The starting design is an 84-residue minibinder, two helices joined by a loop, set against an HTH luxR-type domain-containing protein from an unclassified Sporosarcina. All structures and binding outcomes here come from computation, not from experiment.

Target sequence: MTEKQIEELLKDYHWMVNSVRVMRENLQDVGGKLTAQYGIEAAMPKAQGGSSDPVYTEVVRRSKHFKTIEGYENKIKLIQEYIHIIQDTREKEVLHWILEGKGYSWIARHMGLSHTHIKRFFSSIAKKISKDVQDVQNVQKCI

Starting design: NKSKAEIIAELEQIVEDAIDELGDSFSELFNIIKKLIAVIEEGDPGSDLEILVLTLRIKFKMESMREMFNEYKEMFEEKLEELQ

A model of the two together, with the target as the first chain:
């Protein structure tokens, strides 16, 4: 993964965690409630091809839901596996607040640093994670 | 006790920081909208959940950008009062 891809992933972490929670709650609690609230059933074509069409459609729909959730969960797991490589105290604090969904302005004010310093710390974090991910991939190729 | 030149430089820095952070946020919002359009165009029966989540993501991103804009605006107005 490139440095830019890691930066995007880290900035998305907070949102991804909340999205997985929302998705799982809606699937567990009442799938029909979500459908009624947002009019999803009204947008679906009415099945006239017999009883198996609605059943097959629902199976496909649920499979897509689980694949979507799994995709976000895998990205979250990747971040969680690699954050430990950041050992510098100031980088750890910047990373913490990025993962909490805070912007550069908020972090700069909270830490008593400039906006430019926060951007530099974040770029350094992403570079280190990207390099470590690439090093693991290269070792696997050689073995 | 700051000079007018120092206050003007700080005002300029607030604007530069706002442009940089809000600009990044706008690019992120645009990418989320692109993802939403792509999911809608796929039209799979199971895409309804991802459409919901991306729509909420866009809404929350826009609210966050509004808050961010207001924060920079307040910082600018407070600093500007030091010239008066």
């Amino acid at each position: 993964m490139t440095e830019k891809q890691i930066e995007e992933l880290l900035k998305d972490y907070h949102w991804m965690v909340n999205s997985v929670r929302v998705m799982r709650e809606n699937l567990q609690d009442v799938g029909g409630k979500l459908t009624a609230q947002y009019g999803i059933e009204a947008a679906m074509p009415k099945a006239q091809g017999g009883s198996s069409d609605p059943v097959y459609t629902e199976v496909v729909r649920r499979s897509k839901h689980f694949k979507t959730i799994e995709g976000y969960e895998n990205k979250i797991k990747l971040i969680q596996e690699y954050i430990h490589i950041i050992q510098d105290t100031r980088e750890k604090e910047v990373l913490h607040w990025i993962l909490e969904g805070k912007g550069y302005s908020w972090i700069a004010r909270h830490m008593g640093l400039s906006h430019t310093h926060i951007k530099r710390f974040f770029s350094s974090i992403a570079k280190k994670i990207s390099k470590d991910v690439q090093d693991v991939q290269n070792v696997q190729k050689c073995i | 006790n700051k000079s007018k030149a120092e206050i003007i430089a700080e005002l300029e820095q607030i604007v530069e920081d706002a442009i940089d952070e809000l600009g990044d946020s706008f690019s992120e919002l645009f990418n989320i909208i692109k993802k939403l359009i792509a999911v809608i165009e796929e039209g799979d029966p199971g895409s309804d959940l991802e459409i919901l989540v991306l729509t909420l993501r866009i809404k929350f991103k826009m609210e966050s950008m509004r808050e961010m804009f207001n924060e920079y605006k307040e910082m600018f107005e407070e600093k500007l009062e030091e010239l008066q």

The binder's first helix presents acidic residues to the target's K11, K119 and the backbone at Y104 and S105. Its loop lies by the target's K64 and H65. Its second helix sets nonpolar side chains against the target's W15, M23, L27 and I69, flanked by salt bridges. Each variant is built on the best design so far, called the working design, and compared with it. Replacements are always in the binder.

## Variant 1: D17S

D17, in the first helix, rests against the target's H115. D17S yields a binder predicted to grip the target about as firmly. Serine keeps the contact, which suggests that it needs no negative charge. The replacement is not kept.

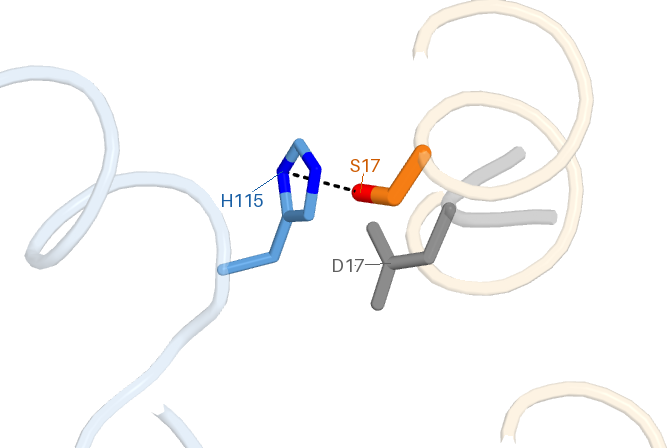
D17S beside the target's H115, with the old side chain gray, the new one orange and target residues blue. Each close-up shows one of several predicted models, with close polar atoms joined by dashes; the text goes by what most predictions agree on, which may be fewer bonds.

## Variant 2: D20E and E28Q

In the first helix, D20 and E28 form salt bridges with the target's K119 and K11, respectively. Together, D20E and E28Q have no appreciable effect on predicted binding. E20 preserves its bridge, while neutral Q28 only grazes K11, so that second pairing appears dispensable here. Neither replacement is kept.

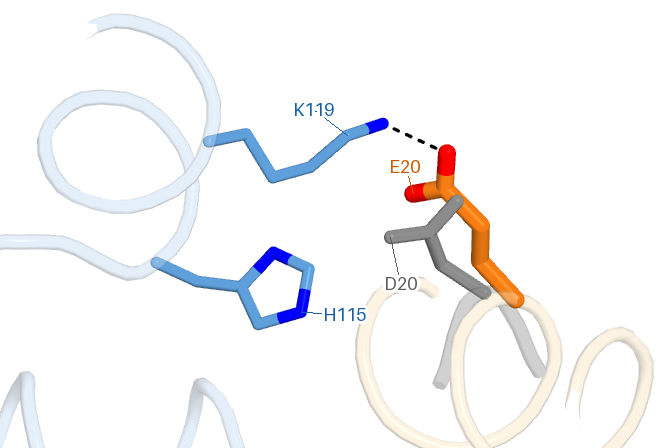
D20E with the target's H115 and K119.

## Variant 3: R57M and Y72F

In the second helix, R57 pairs with the target's D12 and leans on W15, while Y72 touches the target's S105. With R57M and Y72F, predicted binding holds steady. Methionine loses the salt bridge but still meets W15, and phenylalanine still meets S105. New contacts elsewhere, including the binder's I32 against W15, may offset the loss. The working design is unchanged.

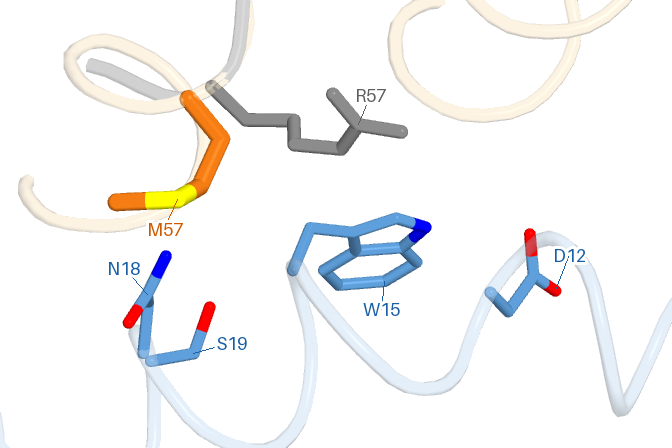
R57M with the target's D12, W15, N18 and S19.

## Variant 4: M75F

M75, late in the second helix, just brushes the target's R109. The computed verdict on M75F is essentially unchanged binding. The ring lies more fully against R109, but added contact at this spot seems to count for little. Methionine stays.

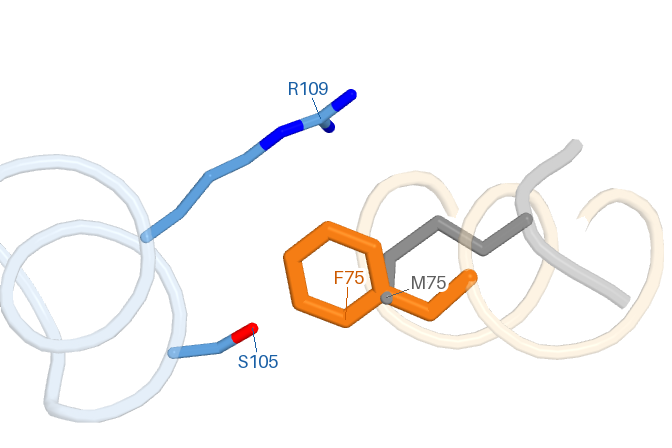
M75F with the target's S105 and R109.

## Variant 5: D48E and L56Q

D48, early in the second helix, forms a salt bridge with the target's R61 and a hydrogen bond with H65. L56, further along, has no lasting contact with the target. With D48E and L56Q, the variant outperforms the working design in predicted binding.

E48 keeps both polar interactions and also lies along R61, while Q56 remains out of contact. Glutamate's extra methylene plausibly improves the fit, although the two replacements are not separated. Both enter the working design.

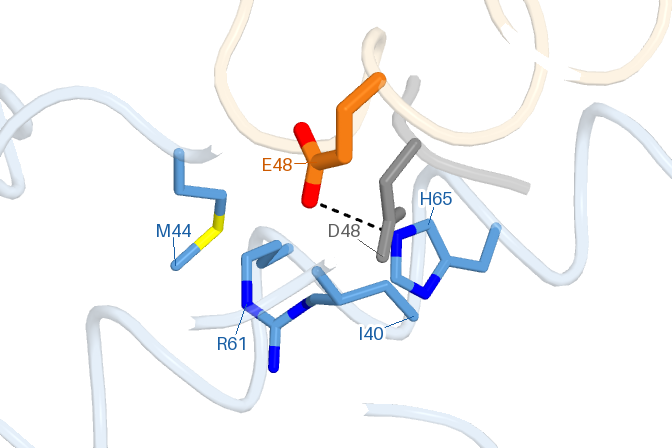
D48E with the target's I40, M44, R61 and H65.

## Variant 6: D17S and S47Q

D17 touches the target's H115, and S47, at the start of the second helix, grazes the target's K64. D17S with S47Q makes for a worse predicted binder. S17 retains its contact, Q47 has none, and salt bridges gained at the target's R109 do not rescue the variant. Because D17S was neutral earlier, suspicion falls on S47Q, though the contacts offer no clear explanation. Both are dropped.

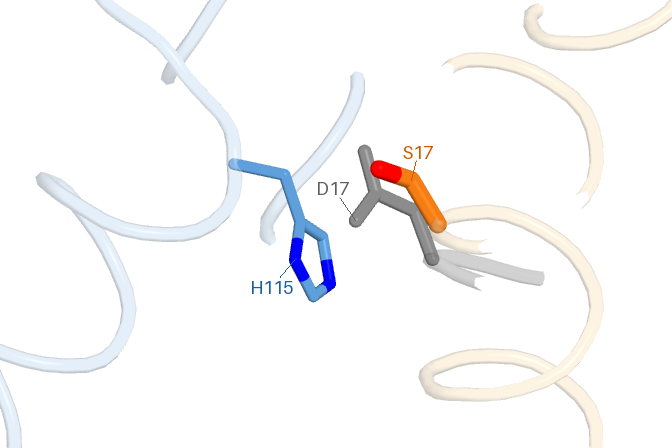
D17S with the target's H115.

## Variant 7: E28R and P45I

E28 pairs with the target's K11, and P45, in the loop, only skims the target's R61 and K64. E28R and P45I yield a binder expected to grip the target more firmly.

I45 settles against the target's T57, V60 and R61. R28 bridges to the target's D12 and lies against K11 despite their like charges, while the binder's D24 takes over the salt bridge to K11. The gain could come from the nonpolar loop contact, the rearranged charges, or both. Both replacements are carried forward.

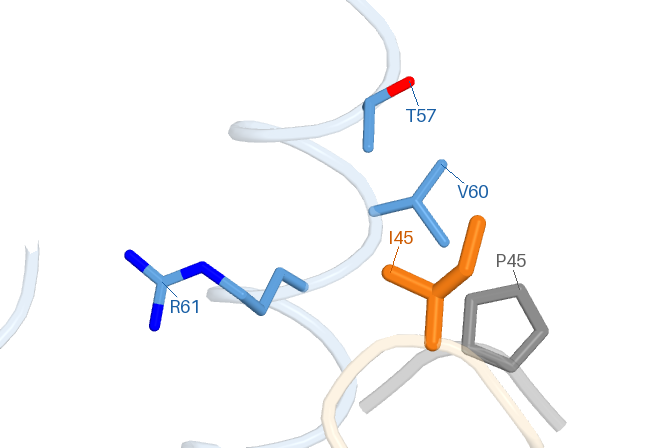
P45I with the target's T57, V60 and R61.

## Variant 8: L49A and Y72F

L49, in the second helix, nestles among the target's M23, H65 and I69. Y72 touches the target's S105 and now also hydrogen-bonds to H115. Introducing L49A and Y72F impairs predicted binding.

Alanine reaches only H65, and phenylalanine lacks the hydroxyl for the hydrogen bond. The binder's R28 and D44 also lose their bridges to D12 and K64. An underfilled nonpolar patch is a likely cause, but Y72F may contribute, since it had no such bond to lose in variant 3. Neither is kept.

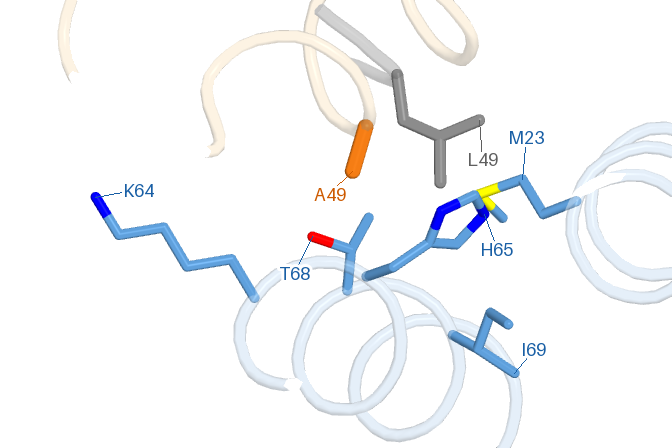
L49A with the target's M23, K64, H65, T68 and I69.

## Variant 9: D20V and D24N

D20 and D24, a turn apart in the first helix, pair with the target's K119 and K11. With D20V and D24N, predicted binding deteriorates sharply. Neither neutral side chain holds on to the target. The binder also loses R28's contacts with K11 and D12, and E21's hydrogen bond to Y104. The two acids probably anchor this helix, though their separate shares are unknown. Both aspartates stay.

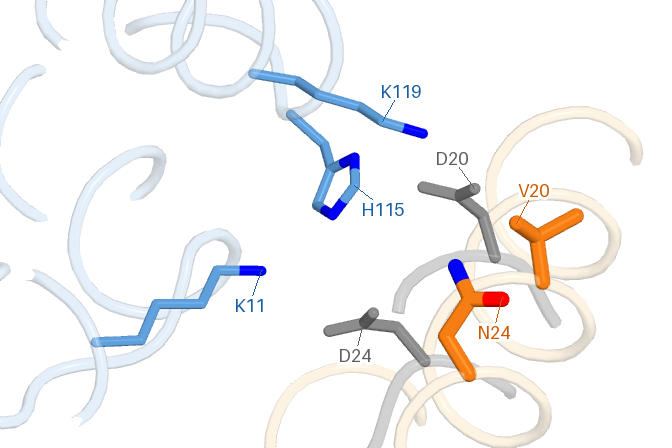
D20V and D24N with the target's K11, H115 and K119.

## Variant 10: E21Q and E71H

E21, in the first helix, lies against the target's G103 and Y104 and hydrogen-bonds to the backbone of Y104 and S105. E71, in the second, touches the target's S105 and pairs with R109. The verdict on E21Q with E71H is reduced predicted binding.

Q21 touches Y104 and H115 but loses the backbone bonds, and H71 meets R109 without a salt bridge. A carboxylate accepts hydrogen bonds from backbone NH groups more strongly than an amide does, which may explain part of the decline. Both replacements are discarded.

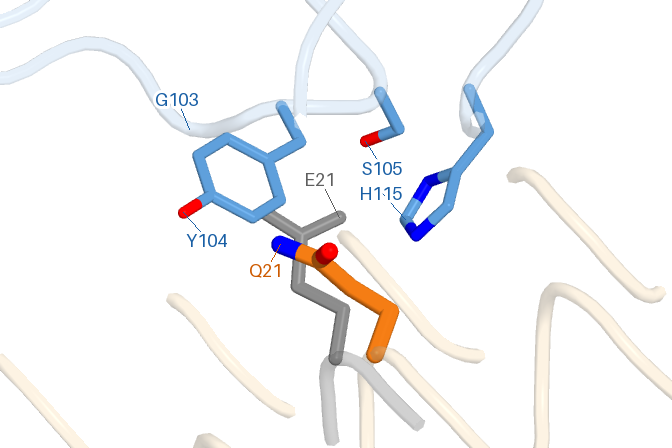
E21Q with the target's G103, Y104, S105 and H115.

## Variant 11: L49F

L49 contacts the target's M23, H65 and I69. L49F outperforms the working design in predicted binding. The ring keeps all three contacts and reaches T68, and the binder's D20 gains a hydrogen bond to the target's H115. Since this replacement stands alone, it earns the credit, probably by covering the largely nonpolar patch more completely. It joins the working design.

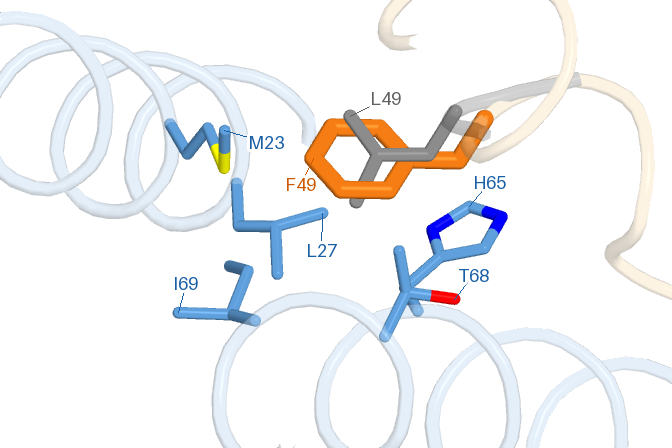
L49F with the target's M23, L27, H65, T68 and I69.

## Variant 12: R28E and F49M

R28 lies against the target's K11 and pairs with D12, while F49 spans the target's M23, H65, T68 and I69. R28E with F49M makes for a poorer predicted binder. Methionine fails to reach T68, consistent with a preference for the broader ring. E28 pairs with K11 again, but the bridges from position 28 to D12 and from the binder's D24 to K11 disappear. Either replacement could be responsible, and neither is kept.

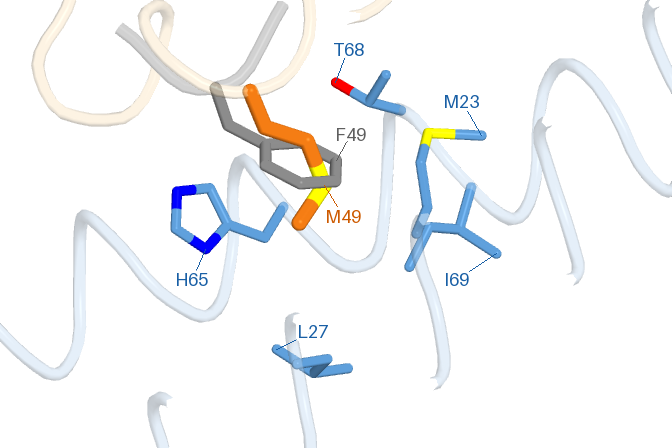
F49M with the target's M23, L27, H65, T68 and I69.

## Variant 13: E48L

E48 holds the target's R61 by a salt bridge and H65 by a hydrogen bond. E48L yields a binder predicted to grip less firmly. Leucine can make neither interaction and loses touch with the target, while the binder's I45 and E50 slip from V60 and T68. This site appears to need a polar, preferably acidic, partner, so glutamate stays.

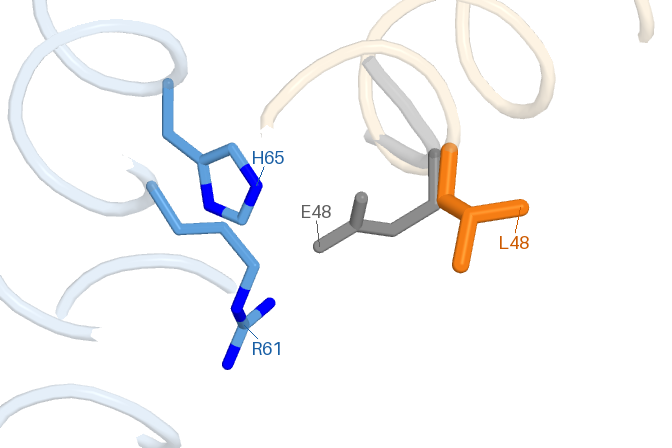
E48L with the target's R61 and H65.

## Variant 14: K4P and R57K

K4, near the start of the first helix, makes no sustained contact with the target. R57 pairs with the target's D12 and rests on W15. Introducing K4P and R57K improves predicted binding. Lysine makes the same contacts as arginine and proline makes none, so the contacts do not explain the gain. Both replacements are adopted.

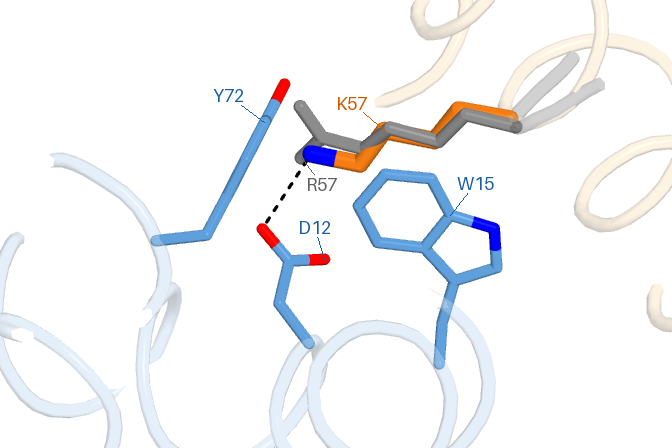
R57K with the target's D12, W15 and Y72.

## Variant 15: V53G and E82M

V53, in the second helix, fits against the target's W15, M23 and Y72. E82, near the binder's end, stays clear of the target. With V53G and E82M, predicted binding deteriorates severely.

Glycine scarcely reaches valine's former partners, and M82 remains out of contact. The binder's D20 and E21 also lose contacts with the target's H115. Removing valine probably leaves a gap, and glycine may loosen the helix as well. Neither replacement is kept.

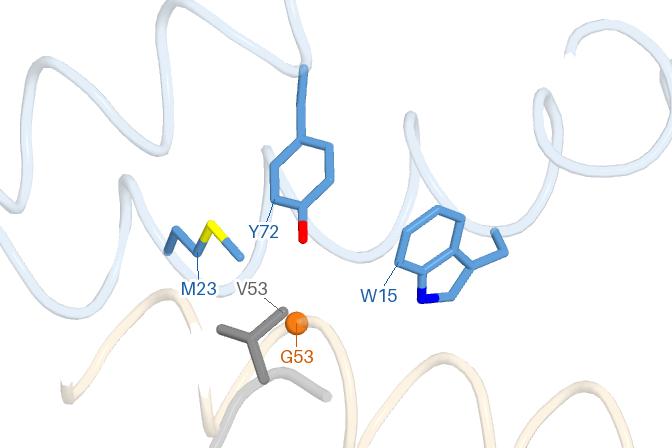
V53G with the target's W15, M23 and Y72.

## Variant 16: I37V and V53G

I37, in the first helix, does not engage the target, whereas V53 meets the target's W15, M23 and Y72. The computed verdict on I37V with V53G is reduced binding, though less drastically than in variant 15. V37 makes no contact, and G53 again only grazes the target. Two declines sharing V53G point to the missing valine as the likely cause. Both replacements are dropped.

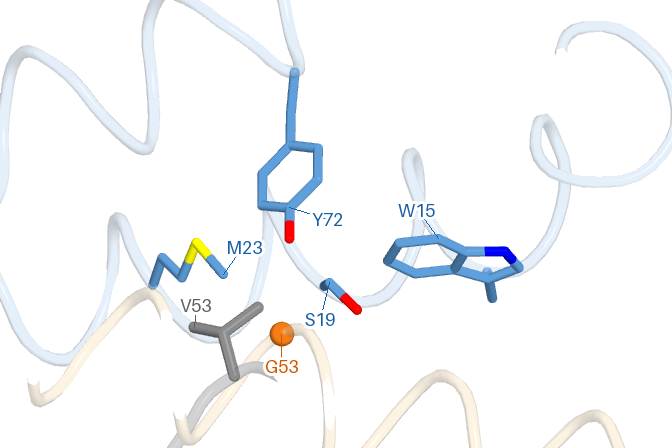
V53G with the target's W15, S19, M23 and Y72.

## The final design and what the target favors

The best design overall is variant 14, which carries K4P, E28R, P45I, D48E, L49F, L56Q and R57K. It is predicted to bind far better than the starting design, with a confidently modelled interface.

Final design: NKSPAEIIAELEQIVEDAIDELGDSFSRLFNIIKKLIAVIEEGDIGSEFEILVLTQKIKFKMESMREMFNEYKEMFEEKLEELQ

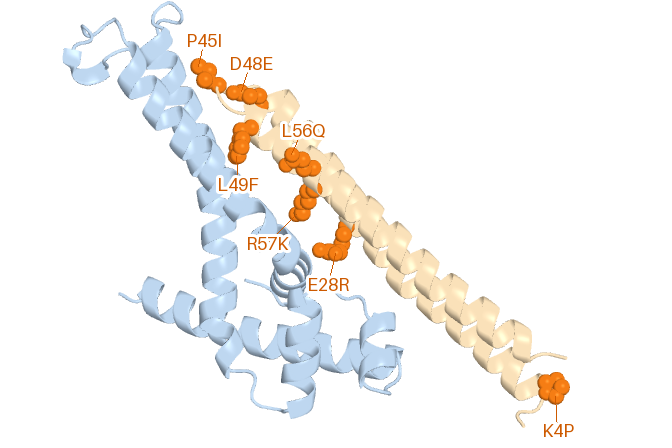
The final complex, with the target pale blue, the binder pale orange and side chains that differ from the start as orange spheres.

The predictions favor a well-filled nonpolar center in the binder's second helix. Position 49 does best, among the residues tried, with phenylalanine against the target's M23, L27, H65, T68 and I69. Position 53 suits a compact nonpolar side chain such as valine against the target's W15, M23 and Y72.

Around this center, the predictions favor acids: glutamate at 48 for the target's R61 and H65, aspartates at 20 and 24 for K119 and K11, and glutamate at 21 for the backbone of Y104 and S105. Isoleucine at 45 against V60 and R61, and basic residues at 28 and 57 facing D12, also belong to the best design, though each was tested only alongside another replacement. Positions 17 and 75 tolerate the alternatives tried.

The changes to avoid, on these predictions, are shrinking the side chains at 49 or 53, placing a nonpolar residue at 48, and neutralizing the acids of the first helix at 20, 21 and 24.